Biochemist: The target is a FAS1 domain-containing protein from Sinosporangium, possibly just one domain of it: MAGKPVVTAAASSPTLTTFAAAVKRADLTETLNKAKDITVFIPSNEAFSKVPKDKLSQLLGDKQKLTKVLNYHVVEGRKTPDDLKQGTLQTIDGGELITKNENGEITVNDAKVTCGNITTANATVYIIDKVLQPE

The starting design is a 94-residue minibinder: MRRRTLEEIERRLRRRLEYLERRVERYMREGLSEEEKRAMRAVLASFYANRVVFLEDFEEGKVDEEEEEEFEEFAERKMRELEEIYREARRRRR

Computed backbone of the complex, before any changes:
């Protein structure tokens, strides 16, 4: 992932293909790939499998709502695991994420980080096991 | 040379999704681990979401012949991922 911008890296990763498709649908591919030094919390395909099919289809069909949800996964700045200890992060959507690190288990709201601190050309990535919902 | 209509593409992709769902249903009855079940659900979710995006883009006139080929390659990869999960599960049970 290190040599590729974040969305390009996600699209070439077999477990992150749903996120990449959602970004493309929202027309955010260039925006996220060209952003300078962001942190992205990327739901895995397994995370998306927990969303009922009708809800997933509704989300993907509503570009305005999809854009809000995707921006809720993005934070300015490269956040290290230390930056995620007991705190809050402001997303580019404007809402906040609550982060915790308890005994090496990192959570973002109610989602668990399954693989974190992954470097891409323009972003630090944390793979999460649930889709983050604003509010 | 004839371009496919939205109806033809939607029907074709619906049949592929139904085929994948039937394969997963059959495999689920063969005693998969919880990890294997989660992996198969993830494959289905990825195919479902990418199908939705592809059809929306097609309806909006954003899909050319190269993008159709890319989707076909994606679909074939998901088929192989599903079969790999099943093959490994069978090998473990022998």
């Amino acid at each position: 992932m290190a040599g590729k911008p974040v969305v390009t890296a996600a699209a070439s990763s077999p477990t992150l293909t749903t996120f990449a498709a959602a970004v493309k649908r929202a027309d955010l591919t260039e925006t996220l790939n060209k952003a300078k030094d962001i942190t992205v919390f990327i739901p895995s395909n397994e995370a998306f499998s927990k969303v009922p099919k009708d809800k997933l289809s509704q989300l993907l069909g509503d570009k305005q709502k999809l854009t809000k949800v995707l921006n809720y996964h993005v934070v300015e700045g490269r956040k290290t695991p230390d930056d995620l200890k007991q705190g809050t992060l402001q997303t580019i959507d404007g809402g906040e994420l609550i982060t915790k690190n308890e005994n090496g288990e990192i959570t973002v709201n109610d989602a668990k980080v399954t693989c974190g601190n992954i470097t891409t050309a323009n972003a630090t990535v944390y793979i999460i096991d649930k889709v983050l919902q604003p509010e | 040379m004839r371009r496919r209509t939205l109806e033809e593409i939607e029907r074709r992709l619906r049949r592929r999704l139904e085929y994948l769902e039937r394969r997963v249903e059959r495999y689920m009855r063969e005693g998969l681990s919880e990890e294997e079940k989660r992996a198969m659900r993830a494959v289905l979710a990825s195919f479902y979401a990418n199908r939705v995006v592809f059809l929306e883009d097609f309806e909006e006139g954003k899909v050319d012949e190269e993008e159709e080929e890319e989707f076909e390659e994606f679909a074939e990869r998901k088929m192989r991922e599903l079969e790999e999960i099943y093959r490994e599960a069978r090998r473990r049970r022998r």

Where do they meet?

Structural biologist: On a mostly helical face of the target. The binder's second helix runs from target N45, E46 and S49, past T17, T18 and A21, to L60 and the basic pair K24 and R25, with K53 and S57 alongside. Its third helix reaches the target's loop residue P14. All structures and effects on binding here are computed, so treat them as plausible estimates rather than measurements.

Biochemist: With the starting design as the incumbent, which way does affinity move with E81G?

Structural biologist: Sharply downward, in the prediction. Binder E81, in the third helix, only grazes target P14, and glycine makes no lasting contact. Binder Y48 also loses its packing against target K53. Glycine may loosen the helix, but the contacts hardly explain so large a drop.

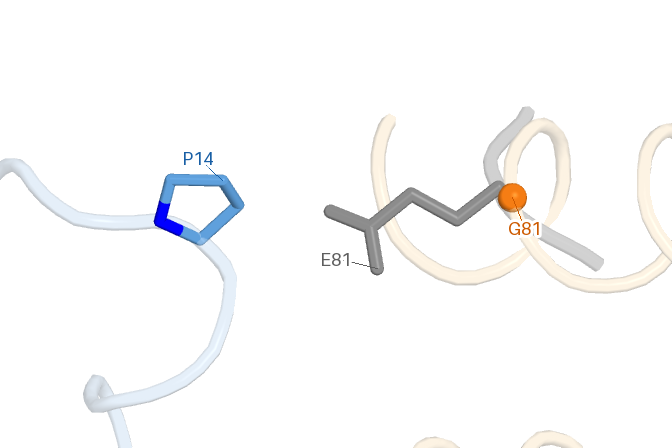
Binder replacement E81G near target P14, with the old side chain gray, the new one orange and target residues blue. Each close-up shows one of several predicted models, with close polar atoms joined by dashes; the text follows the consensus of the predictions, so the two can differ.

Biochemist: Would Y48S hurt how the binder sticks?

Structural biologist: Yes, it's predicted to hurt. The tyrosine, on the second helix, lies against target K53 and S57. Serine keeps neither contact, presumably because it is too short to cover that surface.

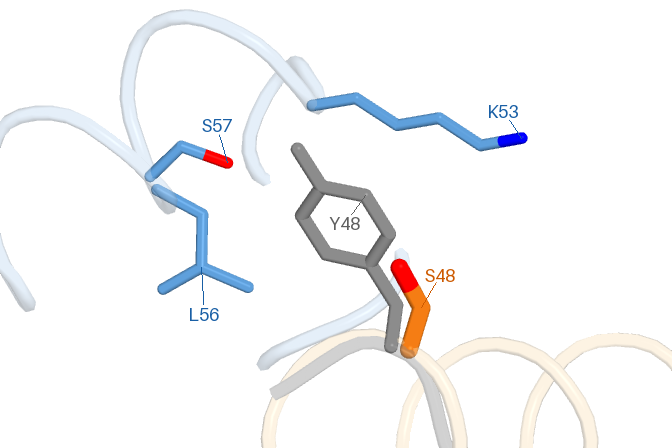
Binder replacement Y48S beside target K53, L56 and S57.

Biochemist: Does R41L together with F74Y strengthen the hold?

Structural biologist: No, predicted binding gets much weaker. Binder R41 only brushes target S49, and F74, on the third helix, brushes target T17. The variant has no reliable placement on the target, so I can't say which replacement is responsible.

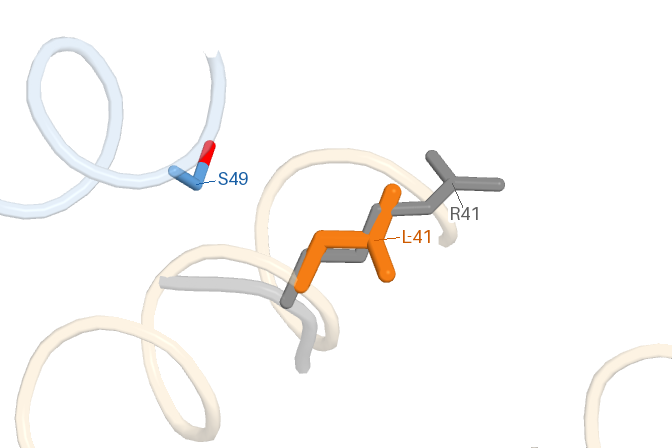
Binder replacement R41L near target S49.

Biochemist: Would you expect A42Y to help the binder engage?

Structural biologist: No, it should hinder engagement severely. The alanine, on the second helix, nestles against target N45 and E46, and with tyrosine no convincing complex emerges. I infer that there is too little room for a ring.

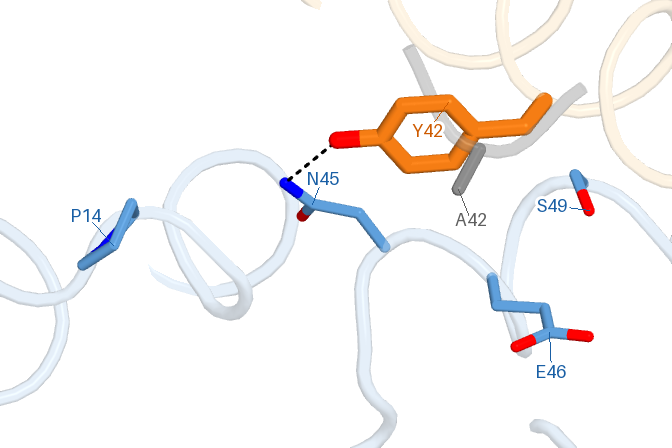
Binder replacement A42Y with target P14, N45, E46 and S49.

Biochemist: How does Y48E look for binding?

Structural biologist: Very poor; modelled binding deteriorates greatly. Glutamate hydrogen-bonds to target S57 but gives up the ring's packing, and forms no salt bridge with target K53. Binder K78 also loses its hydrogen bond to the backbone of target P14.

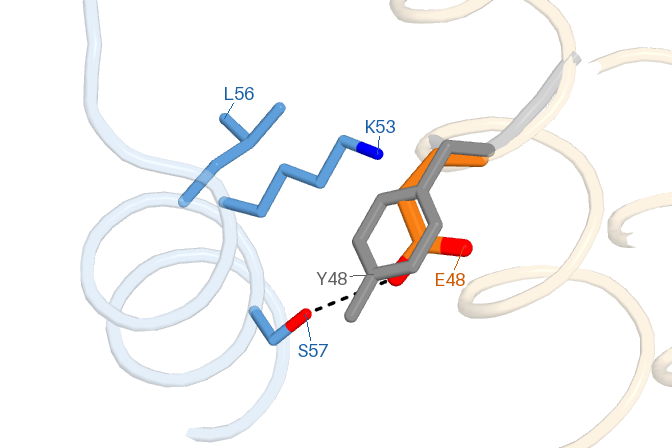
Binder replacement Y48E beside target K53, L56 and S57.

Biochemist: Where does affinity go with E60D?

Structural biologist: Nowhere much; the prediction stays put. Either acid at this spot on the second helix forms a salt bridge with target R25, so the shorter reach seems tolerated. Binder Y48 slips off target S57 at no evident cost. The incumbent keeps E60.

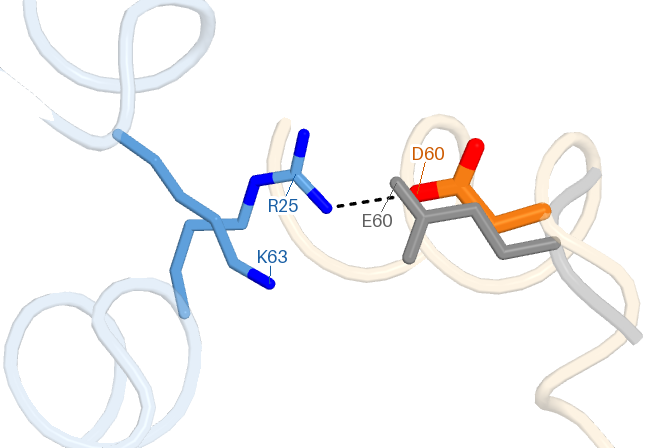
Binder replacement E60D with target R25 and K63.

Biochemist: Would Y48Q weaken binding?

Structural biologist: Yes, it's predicted to hurt badly. Like glutamate, glutamine trades packing on target K53 and S57 for a hydrogen bond to S57. Since it is neutral, the likelier shared problem is the missing ring rather than charge.

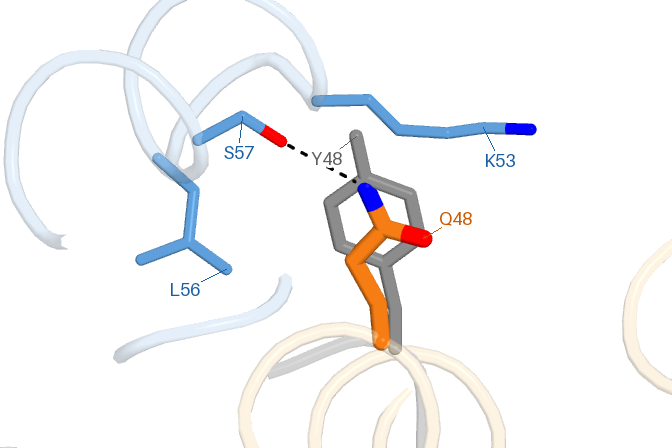
Binder replacement Y48Q beside target K53, L56 and S57.

Biochemist: Does D57E tighten the binder's grip?

Structural biologist: Yes, it strengthens predicted binding. The aspartate, late in the second helix, pairs with target K24. Glutamate pairs with target R25 instead, joining binder E56 and E60. Its extra methylene may allow a better salt bridge, and glutamate generally suits helices better. This variant becomes the incumbent.

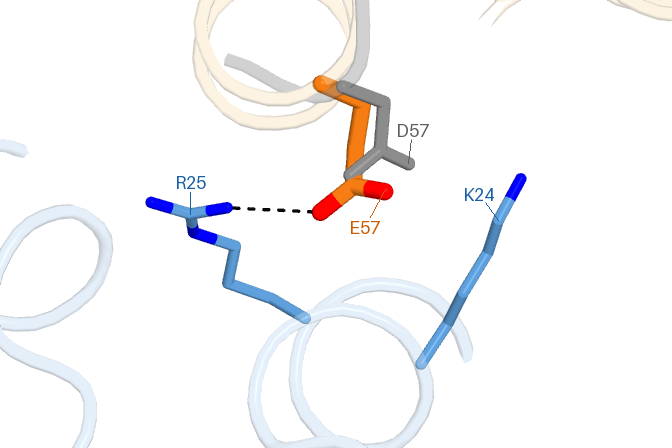
Binder replacement D57E with target K24 and R25.

Biochemist: Should E81Y help engagement?

Structural biologist: No, it is expected to hinder it greatly. Tyrosine loses the glutamate's faint touch on target P14 and finds no stable partner. Both a tiny and a bulky substitute fare badly here, for reasons the contacts don't reveal.

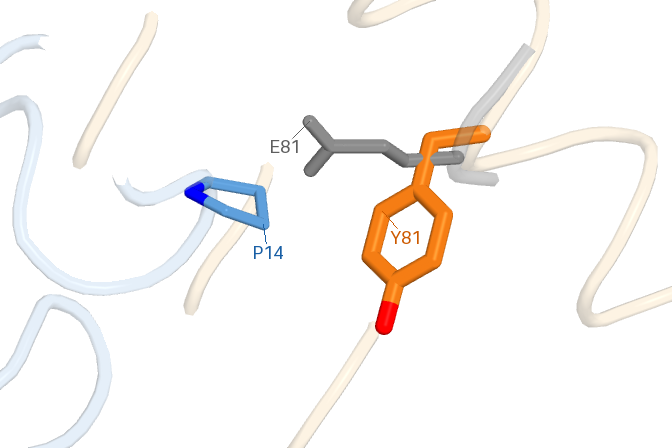
Binder replacement E81Y near target P14.

Biochemist: How do A45R and E56N look together?

Structural biologist: Very poor, with a steep fall in predicted binding. Binder A45 rests on target S49, while E56 both packs and forms a salt bridge with target R25. The variant settles into no trustworthy arrangement. Arginine may crowd the interface, and asparagine removes a charge, but their effects can't be separated.

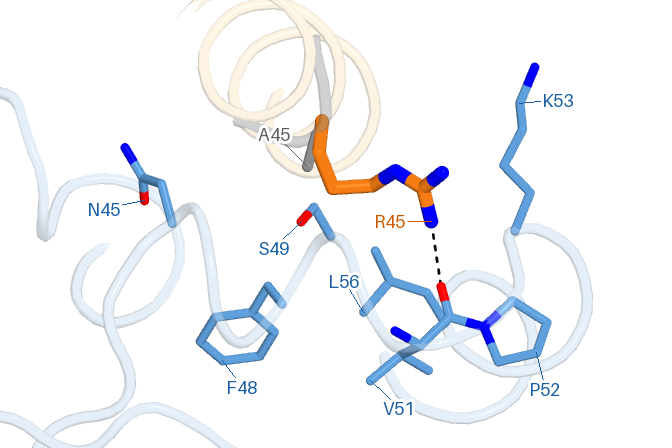
Binder replacement A45R with target N45, F48, S49, V51, P52, K53 and L56.

Biochemist: In which direction do A45P and K62F move affinity?

Structural biologist: Far downward, as modelled. Proline packs on target F48 as well as S49, and phenylalanine, though touching nothing steadily, removes the loop lysine's like-charge encounter with target K63. Binder S46 and Y48 gain contacts, but packing is lost between binder S46 and target N45, binder V53 and target L60, and binder E56 and target R25. Proline may distort the second helix, though this pair can't establish that.

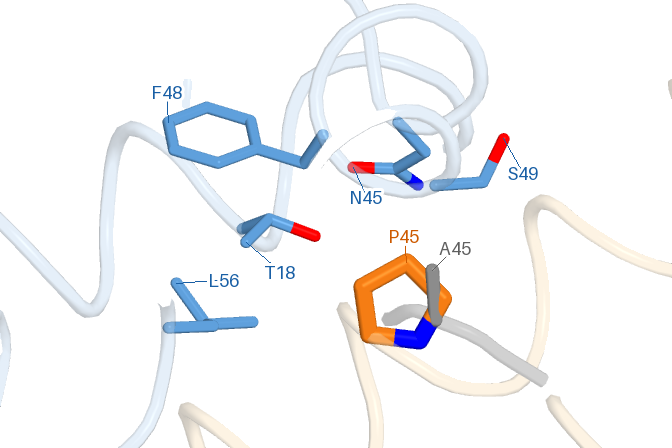
Binder replacement A45P with target T18, N45, F48, S49 and L56.

Biochemist: Would A42L hurt the interaction?

Structural biologist: Yes, it's predicted to hurt a great deal. Alanine's fit against target N45 and E46 gives way to an uncertain placement of the binder, as with tyrosine. That suggests bulk is the trouble, aromatic or not.

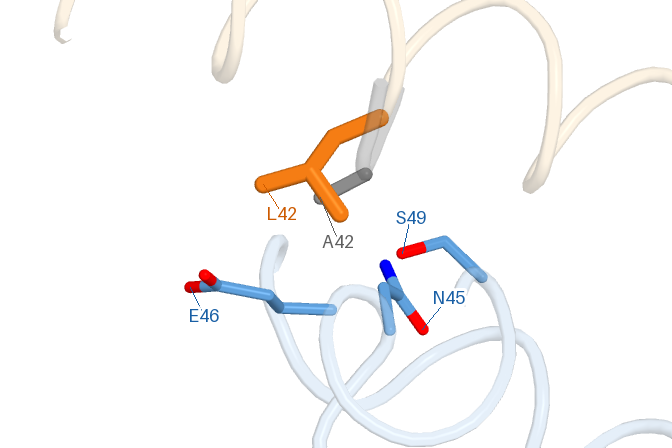
Binder replacement A42L with target N45, E46 and S49.

Biochemist: Does V53A make the binder hold on harder?

Structural biologist: No, computed binding gets far weaker. In the incumbent, this second-helix valine packs against target A21, R25 and L60. Removing two methyl groups leaves no dependable bound structure, so it probably serves as a hydrophobic anchor.

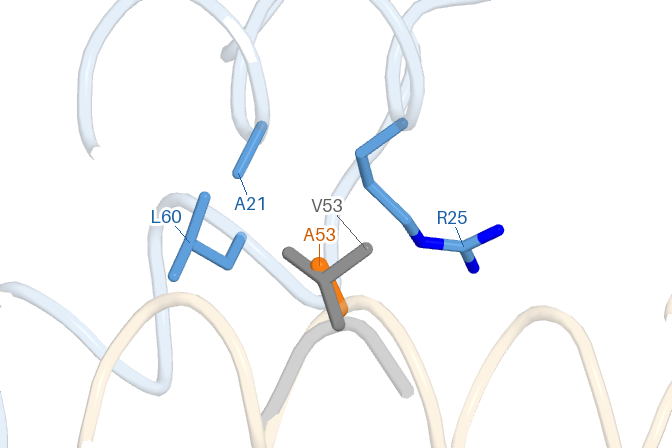
Binder replacement V53A with target A21, R25 and L60.

Biochemist: Would you expect E56D with E57S to help?

Structural biologist: No, they should hinder engagement markedly. Aspartate keeps the salt bridge to target R25 but not the packing, and serine gives up its bridge to merely skim target K24. Binder E60 loses R25 too, and binder V53 leaves target L60 while gaining K24. New hydrogen bonds from binder Y48 and N50 apparently don't make up for the looser hold around R25.

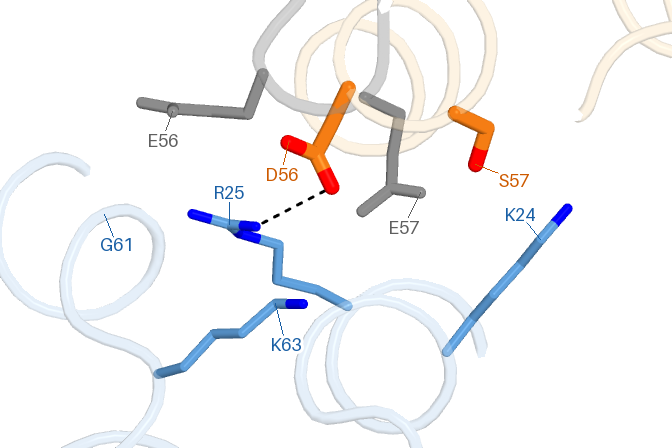
Binder replacements E56D and E57S with target K24, R25, G61 and K63.

Biochemist: How does A42G with A45V look?

Structural biologist: Promising: predicted binding improves. Glycine only lightly touches target N45, E46 and S49, while valine extends the old S49 contact to target N45 and F48. Binder N50 also gains a hydrogen bond to the backbone of target T17. Shrinking one side chain may let the other, a helical turn away, seat more fully, but neither is isolated. Both pass into the new incumbent.

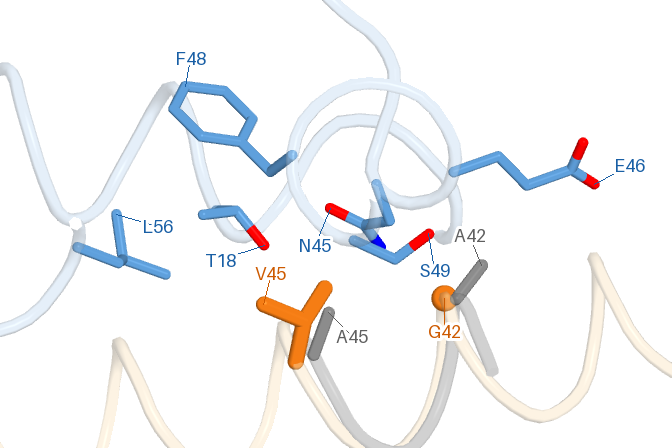
Binder replacements A45V and A42G with target T18, N45, E46, F48, S49 and L56.

Biochemist: Which way does E56L shift affinity?

Structural biologist: Upward, by the prediction. Leucine gives up the salt bridge with target R25 but still packs against it, and binder Y48 gains a hydrogen bond to the backbone of target K53. Arginine has a long nonpolar stem, and with binder E57 and E60 meeting its charge, covering that stem may be worth more than another acid. The incumbent takes this replacement too.

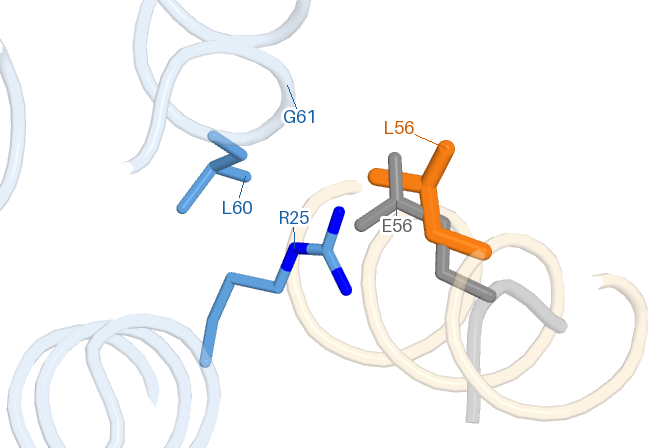
Binder replacement E56L with target R25, L60 and G61.

Biochemist: Would Y48F plus K62L hurt?

Structural biologist: No, likely no real effect on binding. Phenylalanine loses the hydrogen bond but packs on target K53, L56 and S57, consistent with the ring mattering most. Leucine removes the lysine's positive charge near target R25 and K63 without making steady contact. Binder E57 picks up target K24, and binder S46 stops packing on target N45. Gains and losses could be cancelling; the incumbent stays.

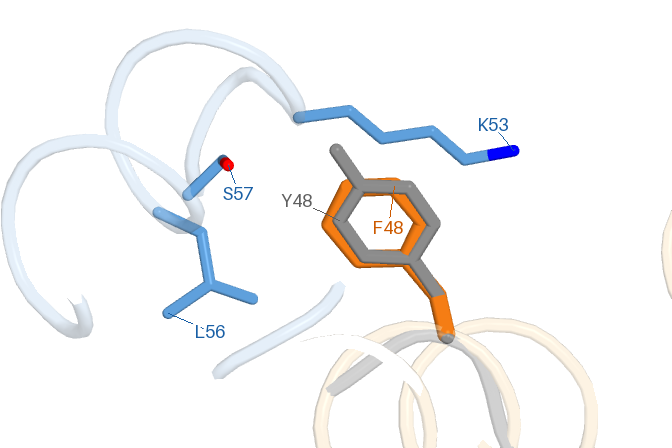
Binder replacement Y48F beside target K53, L56 and S57.

Biochemist: Do G42E and K62R strengthen the hold?

Structural biologist: No, modelled binding gets weaker. Glutamate packs on target N45 and E46, but puts one negative charge beside another, and binder S46 loses its packing on N45. Arginine gains a salt bridge to target D27 yet remains near target K63. I suspect the glutamate, given the other large residues at binder position 42, though the pair leaves that open.

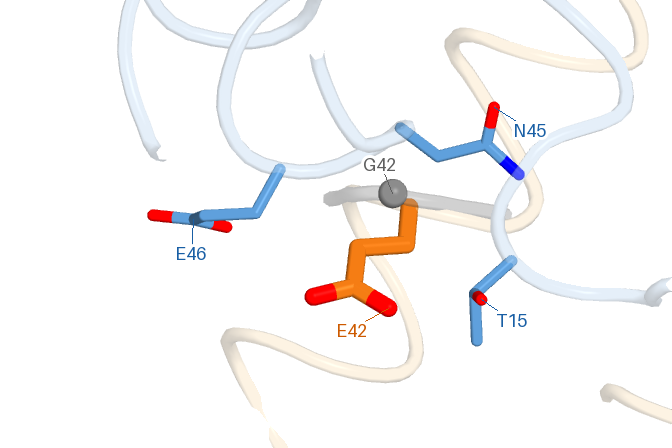
Binder replacement G42E with target T15, N45 and E46.

Biochemist: Which design comes out best overall?

Structural biologist: The incumbent carrying A42G, A45V, E56L and D57E. Its interface is confidently modelled, and it is predicted to bind far better than the starting design: MRRRTLEEIERRLRRRLEYLERRVERYMREGLSEEEKRAMRGVLVSFYANRVVFLLEFEEGKVDEEEEEEFEEFAERKMRELEEIYREARRRRR

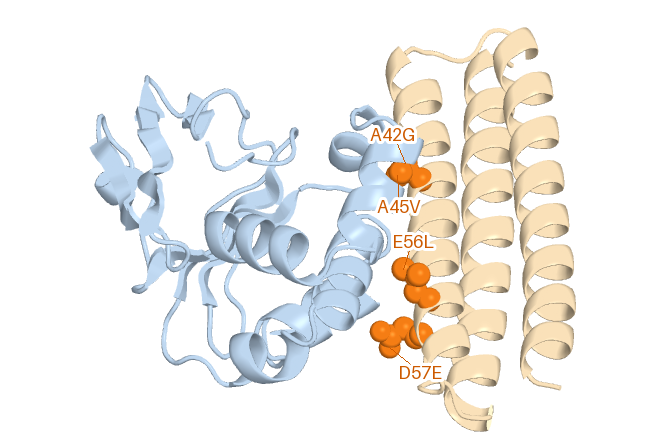
The whole final complex, with the target pale blue, the binder pale orange and side chains that differ from the start as orange spheres.

Biochemist: So what does this target want from a binder?

Structural biologist: The predictions favor a closely fitted second helix. That means glycine or alanine at binder position 42, ideally glycine paired with valine at 45 against target N45, F48 and S49. They favor an aromatic ring at binder 48 over target K53 and S57, and valine at binder 53 against target A21, R25 and L60. Target R25 is best met by leucine at binder 56, glutamate at 57 and either acid at 60.

Around that core, binder S46, N50, F74 and K78 contact target T17, binder V52 meets target L60, and binder E21 and R38 form salt bridges with target K53 and E46, respectively, though none of these is tested by a lone replacement.

The predictions argue against bulk at binder 42, polar substitutes for the ring at 48, trimming V53, and glycine or tyrosine in place of E81. Arginine or proline at binder 45 and shorter side chains at 56 and 57 also look risky, although that evidence comes only from paired replacements.